Our target is a DUF1573 domain-containing protein from Bacteroidota.

Here is the target's sequence: MIHTMKNRFIPVLLIAVLLSGCSTGSEENAISKGIELYFEEPVHDYGELPKDGDGTWIFRCKNLGEEAIVINRVRSTCGCTVPQWPREPLEPGSTGEIVVKYNTAQTGTFMKSLYVYSTAANTPVKLQIKGKVLPEAS

And here is the binder we start from: SDYEELLEMIKEFKKKVRKYDDDDNEKIYKEILEELRRAVKKYAKDDPIIQKIVLDEMDDVVGMDDDNMKSQLQDLLKFVEELLEEELDD

Predicted structure:
């Protein structure tokens, strides 16, 4: 009776802790390269967009480091973009979102960059959006 | 300072680009980009992060479609101006 109770609690607790601490393989590669502020998709290709269409994209990031990360500034090469980013510190293992809105009023091919400045070791992080805004149908 | 010199060059490049219409001026825009490249290497030589950022963005503009090269160059020049102004304010 006594041994059964102790043994069942210990293995269950250990398994739960291990499962909750696991990271994905791409995150493990990023950690080995010293990346703390991690973006799974740092380059987004919209493909073709209609003129005046929805240019919104969300870059998702994760703190793979051991300390909280503060995002200080997002600087962009888009004159028409107003980036939104997490204002609170990102605790280890937590995620955040950076919202980009590309102005699709100008037609043609585009490639624009965002630079995410933070307290992370891999600061600044370069993100990129690209695509082609189609002209209006005649 | 070196960044003040570069900032003044950026302002002159912005004025020069405004004078030209789009499609006939790709060669002039590429010449401005090469002059900017030389200026960044000279005046930001002690800041490898700024140098890398600006040189990377210049290479992106050079690789773009001609249809938007003026607009892309104007966006680049504004971006570099703001980057340098923030460094001078620090």
């Amino acid at each position: 009776m006594i041994h059964t109770m102790k043994n069942r609690f210990i293995p269950v607790l250990l398994i739960a802790v291990l499962l909750s601490g696991c990271s994905t393989g791409s995150e493990e590669n990023a950690i080995s390269k010293g990346i703390e502020l991690y973006f799974e998709e740092p380059v987004h290709d919209y493909g073709e967009l209609p003129k005046d269409g929805d240019g919104t994209w969300i870059f998702r990031c994760k703190n793979l480091g051991e300390e909280a990360i503060v995002i200080n500034r997002v600087r962009s090469t888009c004159g028409c973009t107003v980036p939104q980013w997490p204002r609170e510190p990102l605790e280890p293992g937590s995620t955040g979102e950076i919202v980009v809105k590309y102005n699709t009023a100008q037609t043609g091919t585009f490639m624009k960059s965002l630079y995410v400045y933070s307290t992370a070791a891999n600061t600044p992080v370069k993100l990129q959006i690209k695509g082609k805004v189609l002209p209006e149908a005649s | 300072s070196d960044y003040e010199e570069l900032l003044e060059m950026i302002k002159e490049f912005k004025k020069k680009v405004r004078k030209y219409d789009d499609d006939d001026n790709e060669k002039i825009y590429k010449e401005i980009l090469e002059e900017l490249r030389r200026a960044v290497k000279k005046y930001a030589k002690d800041d490898p992060i700024i140098q890398k950022i600006v040189l990377d963005e210049m290479d992106d503009v050079v690789g773009m479609d001609d249809d938007n090269m003026k607009s892309q160059l104007q966006d680049l020049l504004k971006f570099v101006e703001e980057l340098l102004e923030e460094e001078l304010d620090d």

Every structure and binding effect we will look at comes from computation, and none has been measured.

## Round 1: Met64 and Phe79

Think of p.Met64Val + p.Phe79Ile as a large downgrade to predicted binding. In the starting binder, loop residue Met64 rests against the target's Met111, while Phe79, on helix 4, lies across the target's Arg75, Ser76, Thr77 and Tyr115. Valine only grazes Met111, and isoleucine lets go of Ser76.

Elsewhere, the binder's Glu82 gains a salt bridge to Arg75, but its Glu57 leaves Thr77 and its Asn68 loses a hydrogen bond to the target's Thr109 backbone. Smaller, branched side chains may cover these surfaces less well, though we cannot divide the blame. We keep the starting design.

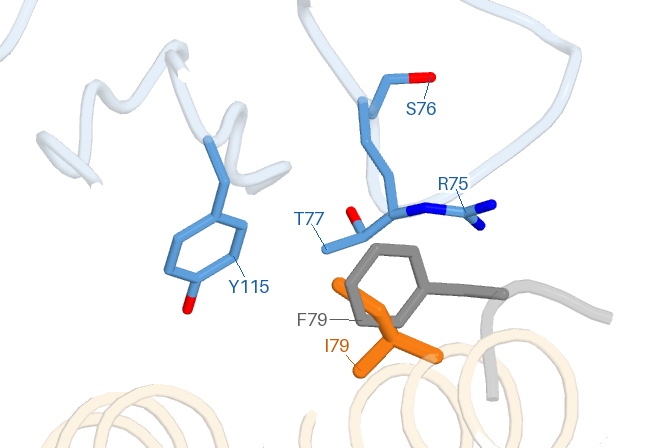
Here is p.Phe79Ile, with the old side chain in gray, the new one in orange, and the target's Arg75, Ser76, Thr77 and Tyr115 in blue. In every panel, a dashed line is a polar contact in that particular model; the discussion ignores those that don't recur across predictions.

## Round 2: Leu73

Carrying p.Leu73Ala, the binder is predicted to bind about as well as the running best. This position is on helix 4, and neither leucine nor alanine makes lasting contact with the target, so the interface presumably has little to lose. We do not carry the mutation forward.

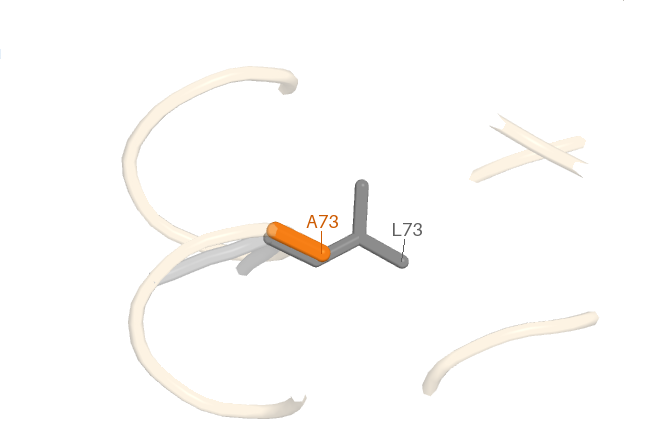
This is p.Leu73Ala, with no target residue near enough to draw.

## Round 3: Met64 and Asp66

The pair p.Met64Phe + p.Asp66Ser is neutral for predicted binding. Where the binder's methionine meets the target's Met111, the broader phenylalanine also reaches Thr109 and Phe110. Position 66, in the same binder loop, has no stable target contact as aspartate or serine. So touching more of the target need not improve a design, and we leave both mutations behind.

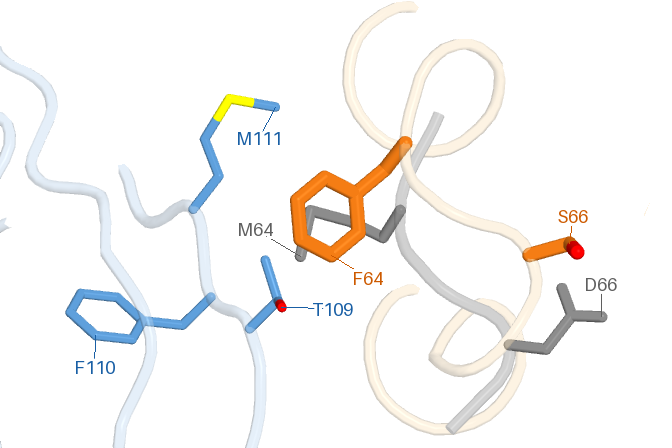
We see p.Met64Phe + p.Asp66Ser beside the target's Thr109, Phe110 and Met111.

## Round 4: Glu57

Think of p.Glu57Asn as a major step down in computed binding. Look at what this glutamate on the binder's helix 3 does. It leans against the target's Thr77 and Tyr115, hydrogen-bonds to Ser113 and Tyr115, and forms a salt bridge with Lys126. Asparagine, shorter and uncharged, keeps only the hydrogen bond to Tyr115. The site seems to need reach, negative charge or both, and Glu57 stays.

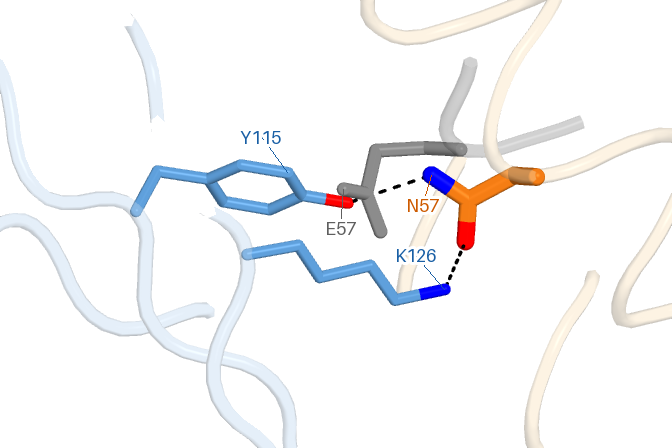
The target's Tyr115 and Lys126 appear beside p.Glu57Asn, with the old binder laid onto the new pose.

## Round 5: Glu86

With p.Glu86Gln, we expect a binder no stronger or weaker than the running best. Glu86, on helix 4, forms salt bridges with the target's Arg73 and Arg75. Glutamine gives up the charge, yet lies against both arginines and hydrogen-bonds to Arg75. Those contacts plausibly make up for the lost ion pairs. The running best is unchanged.

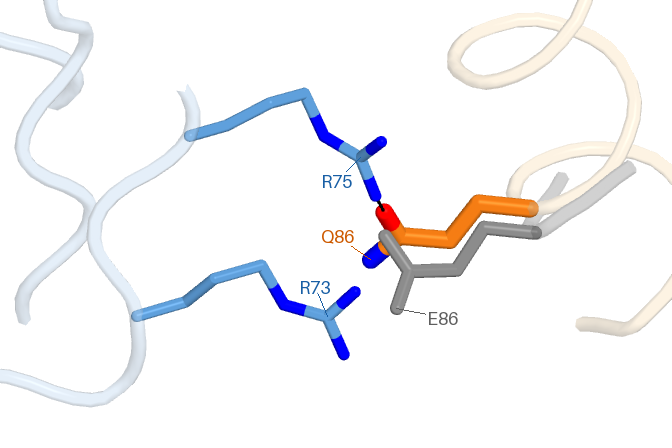
This view shows p.Glu86Gln with the target's Arg73 and Arg75.

## Round 6: Ile49 and Glu82

Together, p.Ile49Val + p.Glu82Ala are predicted to be neutral for binding. Ile49, on the binder's helix 3, sits against the target's loop residue Pro124, which the shorter valine hardly reaches. On helix 4, Glu82 only brushes the target's Arg75, and alanine makes no lasting contact. Both contacts look peripheral, and we adopt neither mutation.

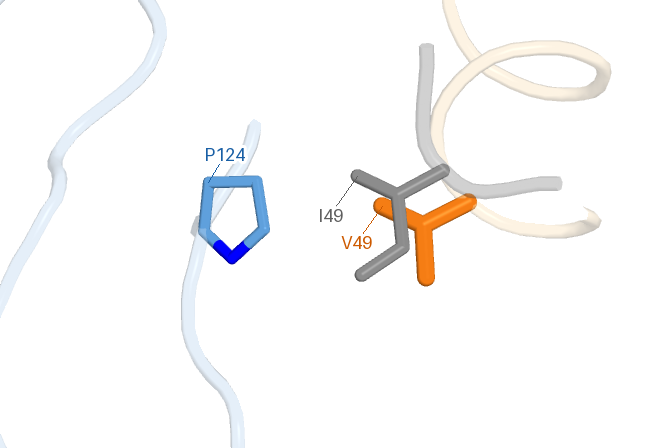
Here p.Ile49Val is shown next to the target's Pro124.

## Round 7: Phe79

Think of p.Phe79Asp as a steep drop in modelled binding. Aspartate stays against the target's Thr77 and finds a hydrogen bond to the Cys78 backbone, but gives up the ring's contacts with Arg75, Ser76 and Tyr115. The binder's Lys78 now touches Cys78, while its Glu57 slips off Thr77.

You might expect an acid to suit a site near arginine, but no salt bridge appears. This patch seems to favor a broad, nonpolar face, so we keep Phe79.

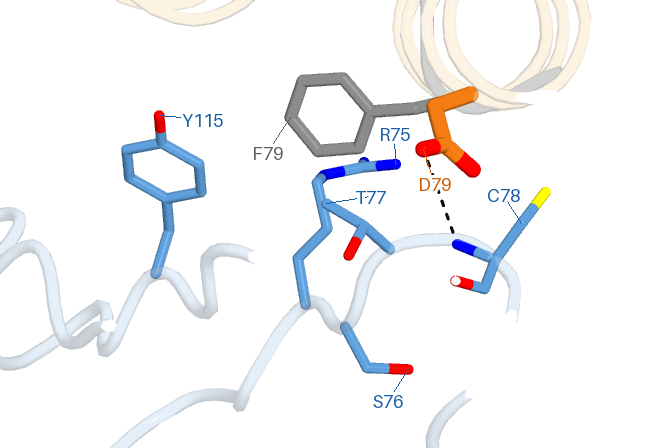
We see p.Phe79Asp among the target's Arg75, Ser76, Thr77, Cys78 and Tyr115.

## Round 8: Glu57 and Gln72

Carrying p.Glu57Lys + p.Gln72Arg, the binder is predicted to be far weaker than the running best. It has no reliable placement on the target, so we can reason only from the old contacts. Lysine puts a positive charge where Glu57 paired with the target's Lys126. Arginine adds another on helix 4, where Gln72 skimmed the target's strand from Thr109 to Lys112. Repulsion is plausible at either site, and we discard both mutations.

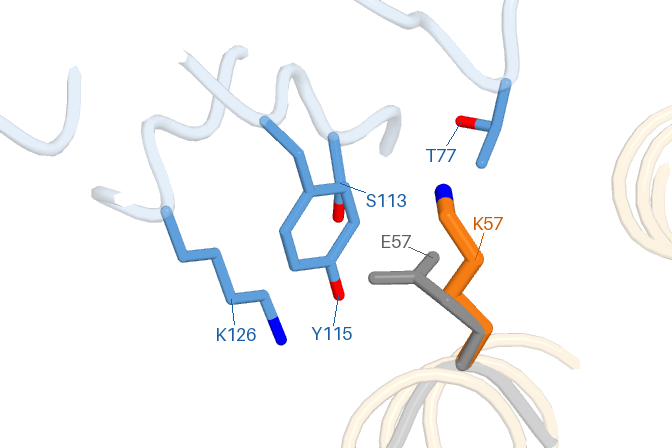
With the variant laid onto the earlier design's pose, p.Glu57Lys is shown near the target's Thr77, Ser113, Tyr115 and Lys126.

## Round 9: Asp60 and Asp75

The combination p.Asp60Trp + p.Asp75Ile is strongly unfavorable for predicted binding, and again the binder's position is uncertain. Asp60, on helix 3, had a salt bridge to the target's Lys126 and a hydrogen bond to Gln128. Asp75, on helix 4, paired with the target's Lys112. Hydrophobic replacements cannot form those ion pairs, and tryptophan may be too bulky, but we cannot say which change matters more. Neither goes forward.

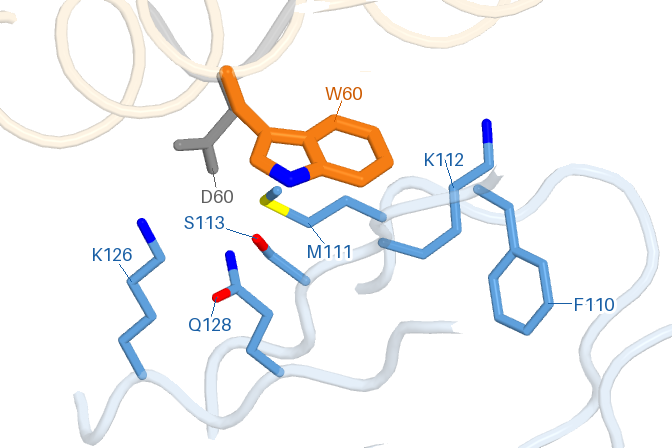
Here p.Asp60Trp, with the variant laid onto the earlier design's pose, appears beside target residues including Met111, Lys126 and Gln128.

## Round 10: Phe79

Think of p.Phe79Met as a large setback for predicted binding. Methionine is hydrophobic too, yet on helix 4 it holds only the target's Thr77, losing Arg75, Ser76 and Tyr115. Being greasy is apparently not enough. A flat, rigid ring probably spans this patch in a way a flexible chain cannot. The starting design remains the running best.

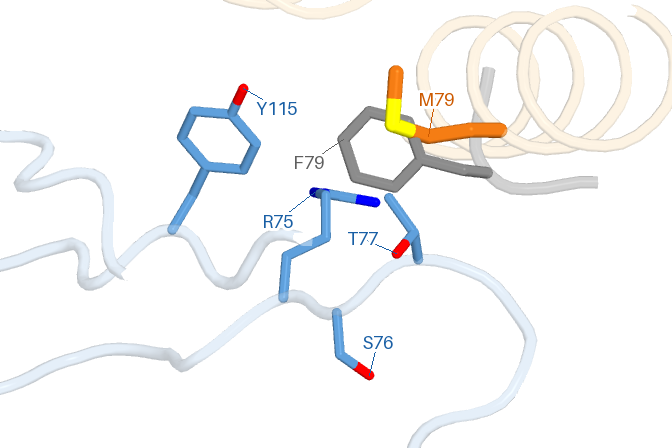
This is p.Phe79Met with the target's Arg75, Ser76, Thr77 and Tyr115.

## Round 11: Gln72 and Glu86

With p.Gln72Asn + p.Glu86Asp, we have a binder predicted to be stronger than the running best. Each mutation shortens a helix 4 side chain while preserving its chemistry. Gln72 made only glancing contacts, whereas Asn72 hydrogen-bonds to the target's Lys112. Asp86 retains the salt bridges to the target's Arg73 and Arg75 and also nestles against Arg75.

In exchange, the binder's Asn68 loses its hydrogen bond to the Thr109 backbone, and its Leu83 comes off Arg75. Shorter side chains may place their polar groups better, though we cannot credit either alone. This becomes the running best.

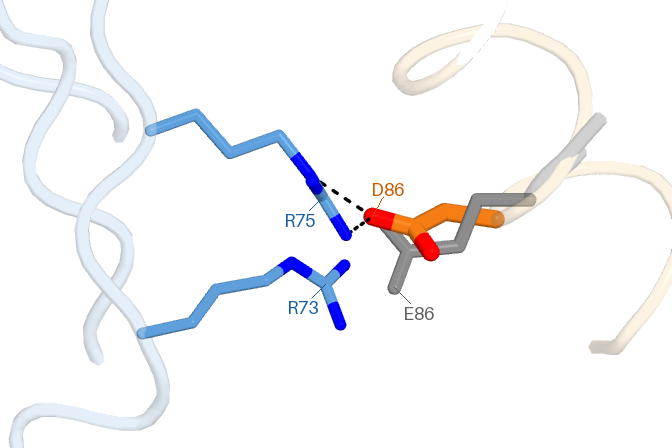
We see p.Glu86Asp alongside the target's Arg73 and Arg75.

## Round 12: Glu57

On its own, p.Glu57Lys is highly unfavorable for computed binding. No dependable pose emerges, so we have no new contacts to inspect. Lysine cannot accept glutamate's hydrogen bonds from the target's Ser113 and Tyr115, and it would likely repel Lys126. In round 8 this mutation had company, and here it is enough to do the damage alone. We keep the round 11 design.

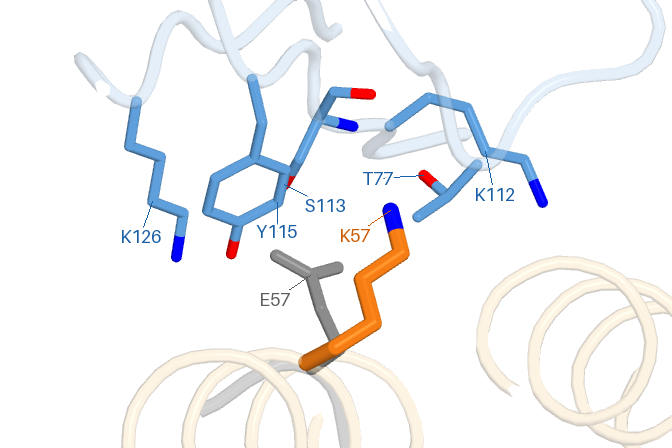
The variant is laid onto the earlier design's pose to show p.Glu57Lys near the target's Thr77, Lys112, Ser113, Tyr115 and Lys126.

## Round 13: Asp60

Think of p.Asp60Gln as an upgrade to predicted binding. In the running best, Asp60 on helix 3 touches the target's Met111, pairs with Lys126 and hydrogen-bonds to Gln128. Glutamine surrenders the salt bridge, keeps the other contacts, and adds a hydrogen bond to the Met111 backbone. Farther away, the binder's Phe79 gains contact with Arg75, and its Asp86 with Arg73.

Glutamine is longer and can donate a hydrogen bond as well as accept one, which may suit this target strand better than a charge does. We carry it into the new running best.

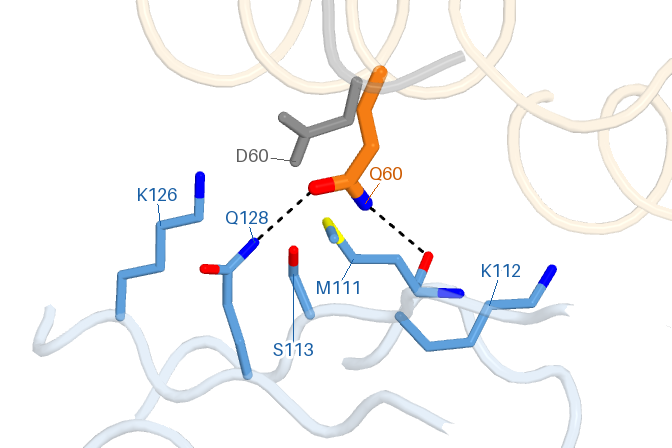
Here is p.Asp60Gln with the target's Met111, Lys112, Ser113, Lys126 and Gln128.

## Round 14: Phe79 and Leu83

Carrying p.Phe79Pro + p.Leu83Gln, the binder is expected to be much weaker than the running best, and it cannot be placed with confidence. Proline removes the ring that covered the target's Arg75, Ser76, Thr77 and Tyr115, and may kink helix 4. One turn along, polar glutamine replaces a leucine that now rests on the target's Arg75 and Tyr117. Earlier rounds make position 79 a likely suspect, but the effects are not separated. We drop both.

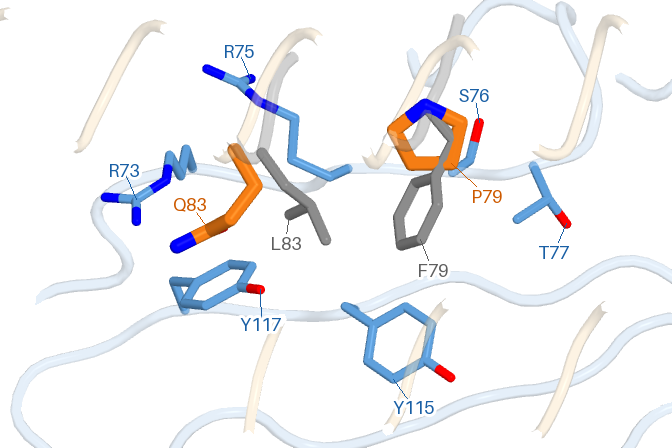
With the variant laid onto the earlier design's pose, we see p.Phe79Pro + p.Leu83Gln near target residues including Arg75, Thr77, Tyr115 and Tyr117.

## Round 15: Glu57

The mutation p.Glu57Phe is sharply unfavorable for modelled binding. The ring touches the target's Thr77, but glutamate's links to Ser113, Tyr115 and Lys126 are gone. The binder's Gln60 also loses Met111 and Gln128. New contacts, from the binder's Asn68 to Gln106 and its Asp75 to Cys78, apparently do not compensate. A ring seems a poor match for this polar cluster, so Glu57 stays.

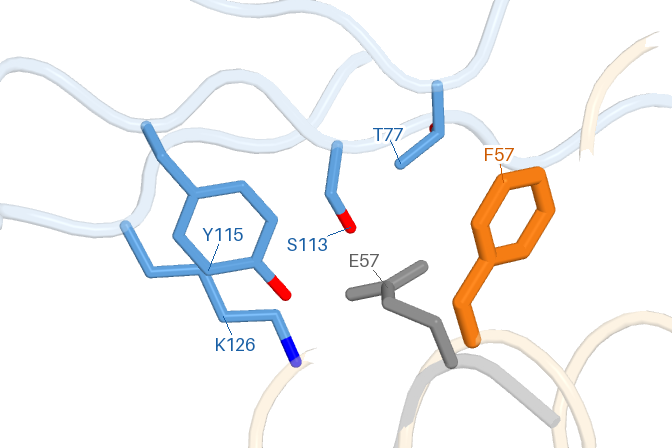
This view shows p.Glu57Phe with the target's Thr77, Ser113, Tyr115 and Lys126.

## Round 16: Met64

Think of p.Met64Gln as a neutral mutation for predicted binding. In the running best, this loop methionine lies along the target's Thr109, Phe110 and Met111. Glutamine trades that for a hydrogen bond to the Met111 backbone, while the binder's Gln60 gains one to Ser113. The exchange looks roughly even, and we retain methionine.

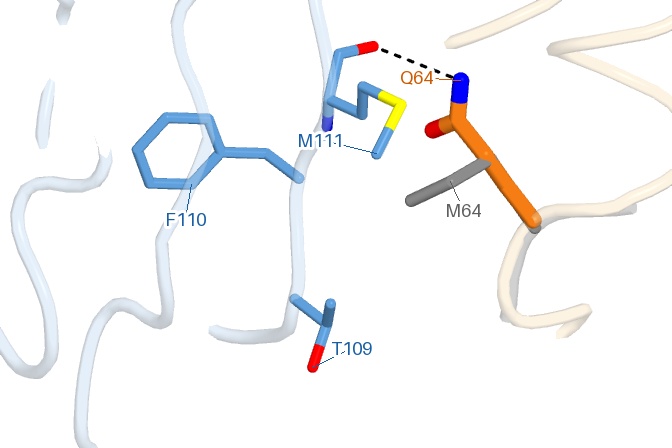
We see p.Met64Gln beside the target's Thr109, Phe110 and Met111.

## What this target wants

Our best design comes from round 13. It carries p.Asp60Gln + p.Gln72Asn + p.Glu86Asp and is predicted, with a confidently modelled interface, to bind far better than the start.

Here is its sequence: SDYEELLEMIKEFKKKVRKYDDDDNEKIYKEILEELRRAVKKYAKDDPIIQKIVLDEMDQVVGMDDDNMKSNLQDLLKFVEELLEDELDD

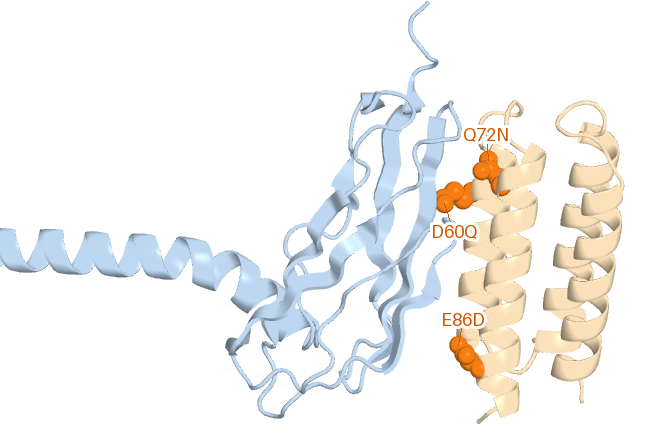
The whole final complex shows the target in pale blue, the binder in pale orange, and the side chains that differ from the start as orange spheres.

The predictions favor two anchors on the binder. One is glutamate at 57, with the reach and charge to engage the target's Ser113, Tyr115 and Lys126. The other is phenylalanine at 79, spread across the target's Arg75, Ser76, Thr77 and Tyr115. Every variant that replaces either is predicted to bind far worse.

Around them, the predictions favor well-placed polar groups: glutamine at 60 for the target's Met111 backbone and Gln128, and, tested only together, asparagine at 72 for Lys112 and aspartate at 86 for Arg73 and Arg75. The binder's Asp75 also pairs with Lys112, and its Leu83 covers Arg75 and Tyr117, though neither is tested alone. Binder positions 49, 64, 66, 73 and 82 look more forgiving.

Finally, the predictions argue against shortening, reversing the charge or adding a ring at 57, giving up the ring at 79, and making 60 and 75 hydrophobic together.